Biochemist: The target is the immunoglobulin domain-containing protein oig-4: MSFRLWGRCIFFFCFLLEAIDSRGGRRGGKGKGKSNLQFAQVAEFSLVQTVLSDNRSAQIITGSHFSQTYRLGYKLLIICKARGDPRPTIKWYKEGAEIQPKASIHYYEKPIENDTIWSKLEVDPATMGDQGVYACVANNPHGVMAKNFKAEYTY

The starting binder is a nanobody, numbered sequentially along its chain: QVQLQESGGGLVQAGGSLRLSCAASERTFSIYAMGWFRQGPGKEREFAAAIFRYGGITYYADSVKGRFTISRDNDKNTVYLQMNSLKPDDTAVYYCAADTLGSLNRALREERFDYWGQGTQVTVSS

Modelled complex:
Amino acid sequence: MSFRLWGRCIFFFCFLLEAIDSRGGRRGGKGKGKSNLQFAQVAEFSLVQTVLSDNRSAQIITGSHFSQTYRLGYKLLIICKARGDPRPTIKWYKEGAEIQPKASIHYYEKPIENDTIWSKLEVDPATMGDQGVYACVANNPHGVMAKNFKAEYTY
Amino acid sequence: QVQLQESGGGLVQAGGSLRLSCAASERTFSIYAMGWFRQGPGKEREFAAAIFRYGGITYYADSVKGRFTISRDNDKNTVYLQMNSLKPDDTAVYYCAADTLGSLNRALREERFDYWGQGTQVTVSS
């Protein structure tokens, strides 16, 4: 619900919504979620409904924080939870590449309800070479979404 | 800022094939989602195909699904559109587009992309 700074579009059919999440301030560049709906509130409403009705696409609804610090020799754990119709699959990437199997890497996943999947990447024990940018990628026939995580060790 | 240059357009008979290429100037090409859009005579520009930065994940408009294949070569900073079984209705100017998108879907709109090539003409004769 929003349009610029919204959460406050109430009486105004023509607003919105940010909640849209502040859609406004949301994206730079033309071609990103923009629509001119003011004069034709019905048209504006229809466009918003079309955008909102694309909820079958895979969406990452929760996940670990972007910054993931770990101690050498201990565990690195990263979690993603995604929803979609049909239920998405999740794959894990490091530095843009699919993660290669090794003894320290374990994957856990749990389907939840009809449409949701929870996934955890565990690196145990984690070493200096496990630093880098990780991503979980949720995918189904209707869409794909990625979330990134930066893993760094501490002394 | 990425600069995009399409090539490979031309005249082809119905049922034929063409491969379009889009070369990018950006060294960090691998962070971009890439797309192909097309604009036929007297029509609005429409989505044809897109490829995500991860995993080779692709989406197609229903009108080209099964006939067109999008692919990318990050080492050559190039995205391709292989077009098979071409029909007269595929006649259009084809545009390459790029942006750092965190998501894609089948209803991709041109407003999601800030970077565009100049276009290459594809003409399919009967």

Structural biologist: Every structure and binding effect here is a computed prediction, not a measurement.

Biochemist: In the first trial, are the binder substitutions Y54H, Y59Q, L101N and F113M likely to strengthen binding?

Structural biologist: No, they probably weaken it greatly, and no reliable complex emerges. In CDR2, Y54 normally lies against target Y93, G96, A135, V137 and A146 and hydrogen-bonds to N148, while Y59 hydrogen-bonds along target N139, N140, G143 and V144. Smaller polar replacements may fill these sites poorly. L101 and F113 have no lasting contacts to lose.

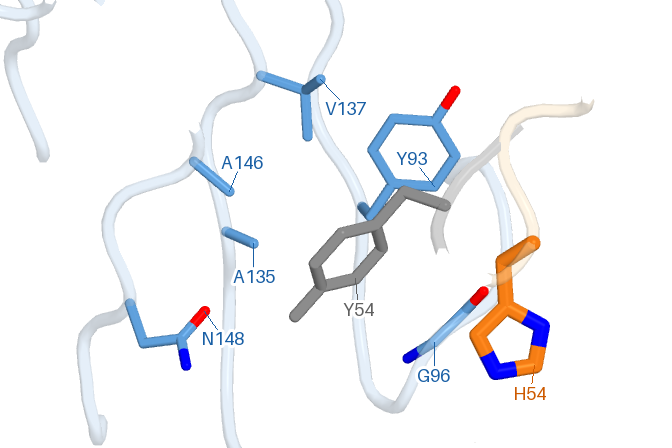
Y54H overlaid on the earlier pose near target Y93, V137 and N148, with the old side chain gray, the new one orange and target residues blue. These views use one predicted model apiece and draw its polar contacts as dashes; some don't hold up in repeat predictions, and the text doesn't count them.

Biochemist: Do D99S, S103T, E111P and D114T, all in CDR3, help or harm predicted binding?

Structural biologist: They harm it. T103 keeps serine's contact with target M145 and adds a hydrogen bond to the V144 backbone. But the binder repositions, and its Y59 loses contacts with target N139, N140 and H142. The other three positions stay off the target, though removing their charges could reshape the loop.

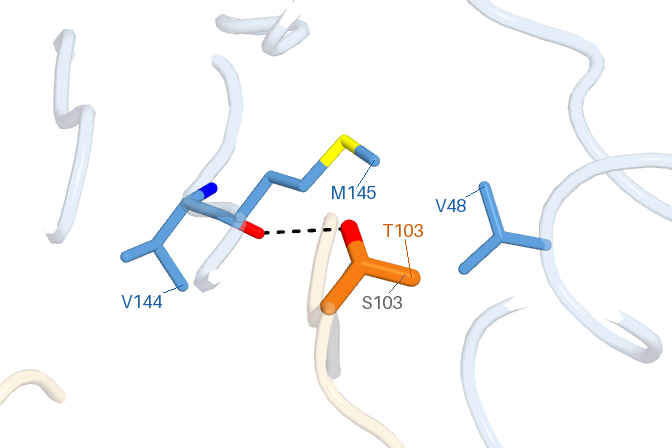
S103T near target V144 and M145, with the old binder overlaid on the new pose.

Biochemist: Would S103R with A107R be expected to bind any differently from the working design?

Structural biologist: Yes, far more weakly. R103 rests on target M145, as serine does, and R107 only grazes target T50, so neither charge finds a steady polar partner. The binder moves, gaining contacts through F52 and R106 while Y59 loses target N140 and H142. These changes don't clearly explain so large a drop.

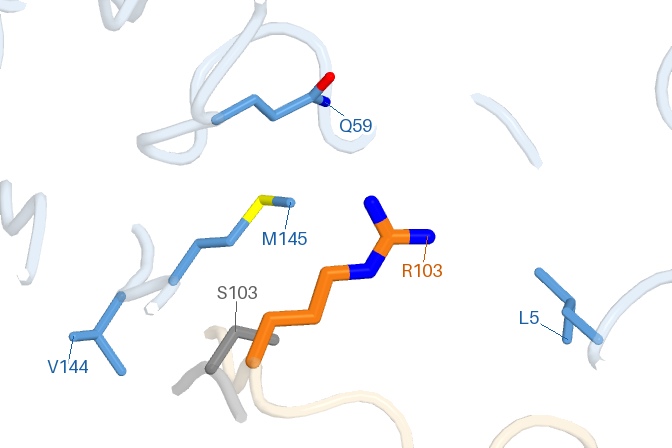
S103R near target Q59, V144 and M145.

Biochemist: Does the G55Y, L104M, E111W, R112Q variant retain less predicted affinity?

Structural biologist: Yes, much less, with no dependable binding arrangement. In the working design, L104 sits against target V144 and pairs with its backbone, and G55 just brushes target Y93. Methionine might disturb that pairing, or tyrosine might crowd CDR2. E111 and R112 have no steady contacts, and the cause stays unresolved.

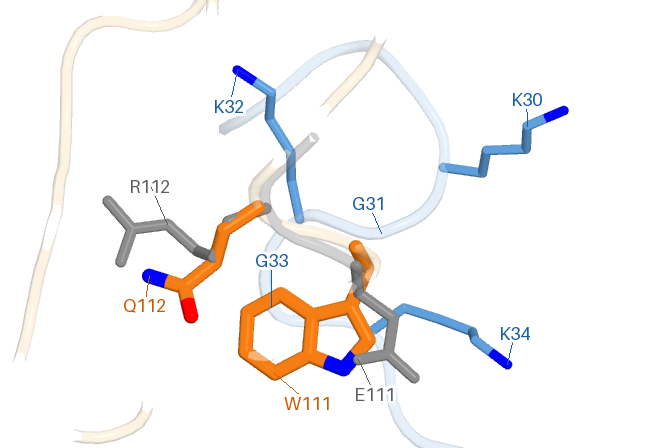
E111W and R112Q overlaid on the earlier pose near target K30 through K34.

Biochemist: Do Y54S, I57V, Y59R and R106D make this a weaker binder in the model?

Structural biologist: Yes, far weaker; it finds no convincing placement. Serine removes Y54's broad ring, valine shortens the side chain touching target N139 and V144, and arginine replaces Y59's hydrogen-bonding phenol. Position 106 also reverses charge beside target P141 and H142. Disrupting three CDR2 contacts together is a plausible cause.

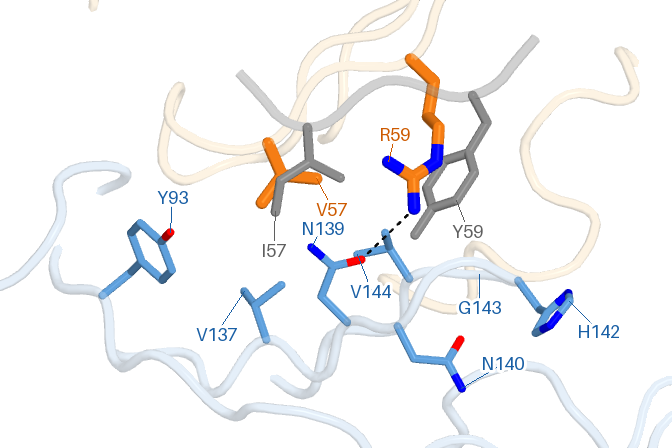
Y59R and I57V near target N139, H142 and V144.

Biochemist: Are F52I, G55S, I57K and Y59W likely to strengthen binding?

Structural biologist: No, they probably weaken it severely, leaving the complex undefined. F52 normally covers target V144 and A146, and I57 also touches V144. Losing a ring and adding a charge may suit that nonpolar patch badly. Tryptophan also lacks Y59's hydroxyl, and serine restricts the backbone at 55.

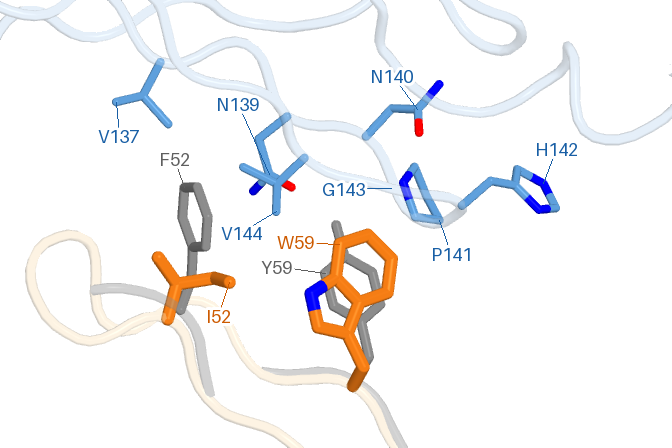
Y59W and F52I overlaid on the earlier pose near target N139 and V144.

Biochemist: Is Y54W with E111N predicted to help or harm?

Structural biologist: To harm, greatly, with no trustworthy pose. E111 has no regular target contact, so suspicion falls on the larger ring, which lacks tyrosine's hydroxyl and may fit poorly between target Y93 and N148 in this setting. An indirect effect of E111N remains possible.

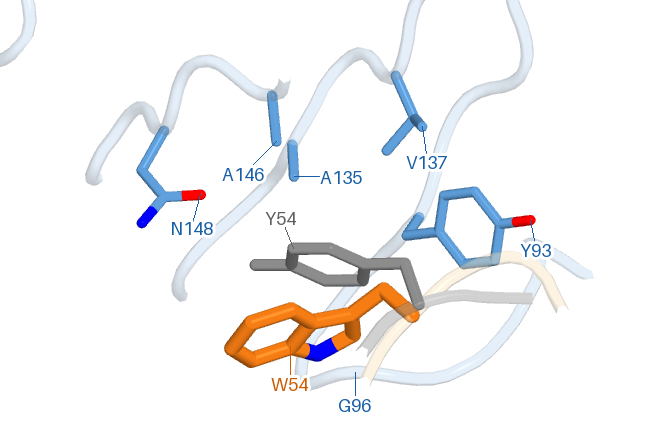
Y54W overlaid on the earlier pose near target Y93, A146 and N148.

Biochemist: Would G55V with S103G change modelled binding?

Structural biologist: Yes, it becomes far weaker, and the binder has no settled position. Valine adds bulk near target Y93, while glycine removes the side chain touching target M145. Glycine might also loosen CDR3, whose G102 and L104 pair with the target backbone at A146 and V144.

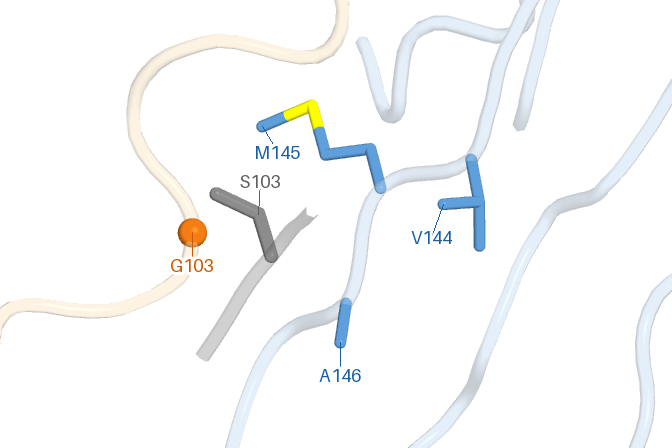
S103G near target V144, M145 and A146.

Biochemist: Does the F52Y, Y54R, L104S, E111N variant retain less computed affinity?

Structural biologist: Yes, far less, and no credible complex forms. Three substitutions bring polar or charged groups to positions touching target V144, A146 or V137, which plausibly prefer nonpolar neighbours. E111N lies outside the steady contacts. The starting sequence is still the working design.

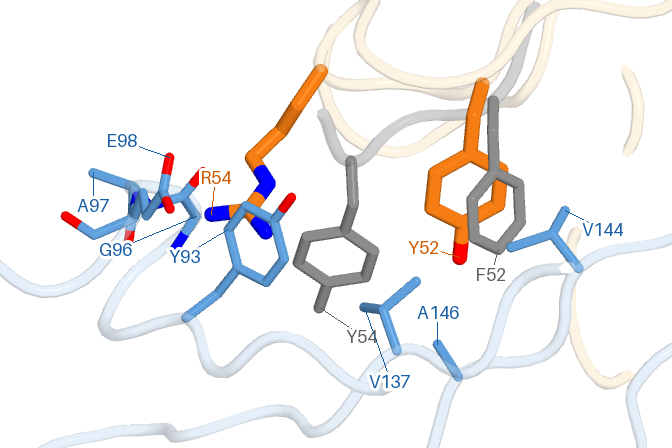
Y54R and F52Y overlaid on the earlier pose near target Y93, V137 and V144.

Biochemist: Do D99E, L101S, S103R and L108I make it a weaker binder in the predictions?

Structural biologist: No, a stronger one, and all four carry forward. R103 keeps target M145, reaches target Q59, and hydrogen-bonds to the target's S57 side chain and the backbone of its D54, S57 and A58. Arginine's long reach and several donors suit such a site. S101 skims M145, while E99 and I108 stay clear.

The binder resettles, with CDR1's F29 and Y32 engaging target N148, and Y32 also A146. Binder I57 and Y59 lose their hold around target N139. Since S103R fares badly alongside A107R, its value apparently depends on its companions.

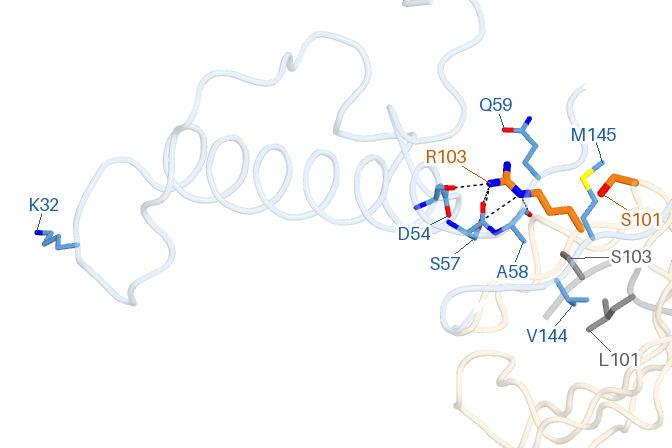
S103R and L101S near target D54, S57, A58, Q59 and M145.

Biochemist: Are Y32N and R103K likely to strengthen this new working design's binding?

Structural biologist: No, they probably weaken it. Lysine still touches target Q59 and M145 but makes none of arginine's hydrogen bonds, suggesting that positive charge alone is insufficient. N32 hydrogen-bonds to target N148 but gives up the ring's packing against A146 and N148. Either loss could matter.

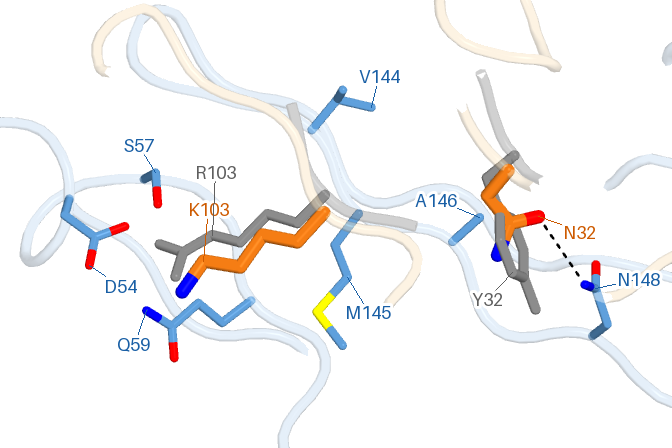
R103K and Y32N near target S57, Q59, M145 and N148.

Biochemist: Do F52A, Y59M, L104I and R106H help or harm the predicted binding?

Structural biologist: They harm it badly, and the docking becomes uncertain. Alanine strips away the ring covering target V144 and A146. L104 and R106 pair with the target backbone at V144 and H142, which new side chains could disturb indirectly. Binder Y59 now hardly reaches the target, making it a less obvious cause.

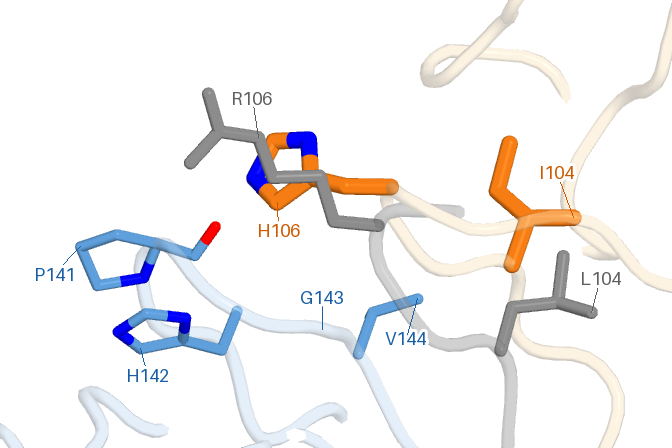
R106H and L104I overlaid on the earlier pose near target H142 and V144.

Biochemist: Would Y54W, G55V, R103H and N105P be expected to bind any differently?

Structural biologist: No, essentially no differently, so the working design stays. With the binder repositioned, W54 leaves much of tyrosine's patch, touching target N148 and bonding backbone to backbone with G96. V55 covers target Y93 and V137, perhaps compensating, which could explain why Y54W and G55V are tolerated here unlike in their separate trials. H103 keeps hydrogen bonds to target S57 and A58. P105 trades asparagine's bonds to target D54 and S57 for simple contact with D54.

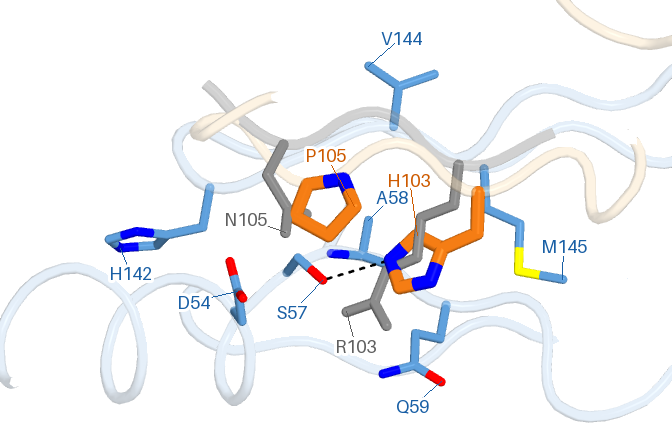
R103H and N105P near target D54, S57, A58 and Q59.

Biochemist: Does the I57G, R103S, N105Y, R106G variant retain less modelled affinity?

Structural biologist: Yes, much less, with no reliable fit. Serine is probably too short for R103's hydrogen-bond network, tyrosine may crowd target D54 and S57, and G106 loses the side chain lying against target H142. Binder I57 has only marginal contacts to give up.

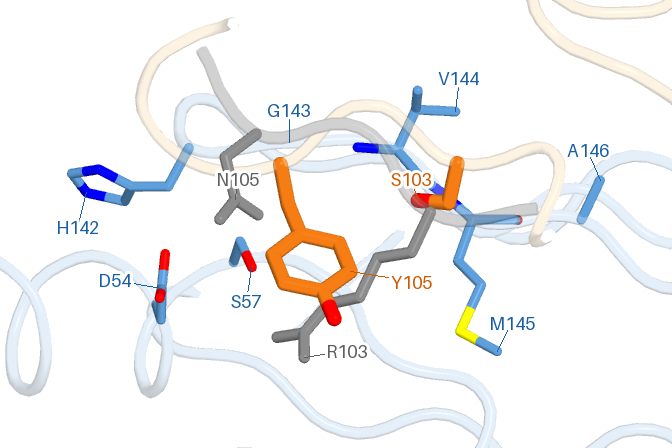
R103S and N105Y overlaid on the earlier pose near target D54, S57 and M145.

Biochemist: Do N105L and R112Q make it a weaker binder, as computed?

Structural biologist: No, a stronger one, and both are kept. L105 rests against target D54 in place of asparagine's hydrogen bonds to D54 and S57, and Q112 gives up arginine's salt bridge to D54. Those losses don't explain a gain. The binder adjusts its position, however, and its R109 forms a salt bridge with that aspartate, which may compensate.

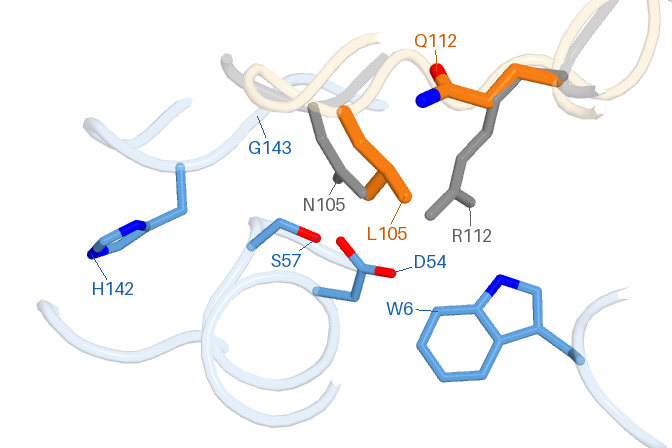
N105L and R112Q near target D54, S57 and H142.

Biochemist: Which design is best overall?

Structural biologist: That one, carrying D99E, L101S, S103R, N105L, L108I and R112Q. Its interface is confidently modelled, and it is predicted to bind far better than the start: QVQLQESGGGLVQAGGSLRLSCAASERTFSIYAMGWFRQGPGKEREFAAAIFRYGGITYYADSVKGRFTISRDNDKNTVYLQMNSLKPDDTAVYYCAAETSGRLLRAIREEQFDYWGQGTQVTVSS

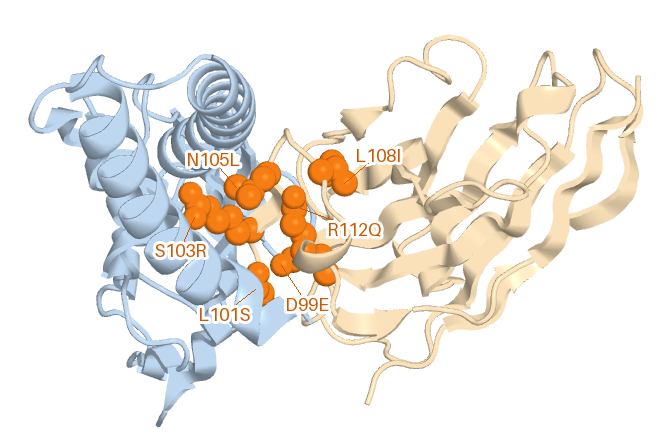
The whole final complex, with the target pale blue, the binder pale orange and side chains that differ from the start as orange spheres.

Biochemist: What does this target want from a binder?

Structural biologist: The predictions favor a CDR3 whose backbone at 102, 104 and 106 pairs with target A146, V144 and H142. They favor aromatic side chains at binder 29, 32, 52 and 54 over the target's strands, with both tyrosines hydrogen-bonding to N148, and a nonpolar residue at 57 against V144. Around target D54 and S57, they favor a hydrogen-bond donor with reach at 103, best seen with arginine, plus leucine at 105 and arginine at 109.

They disfavor combinations that shrink the aromatics, put charge on the nonpolar patch or replace L104. Every substitution comes with others, so these preferences are inferences, and a side chain's value can change with its neighbours.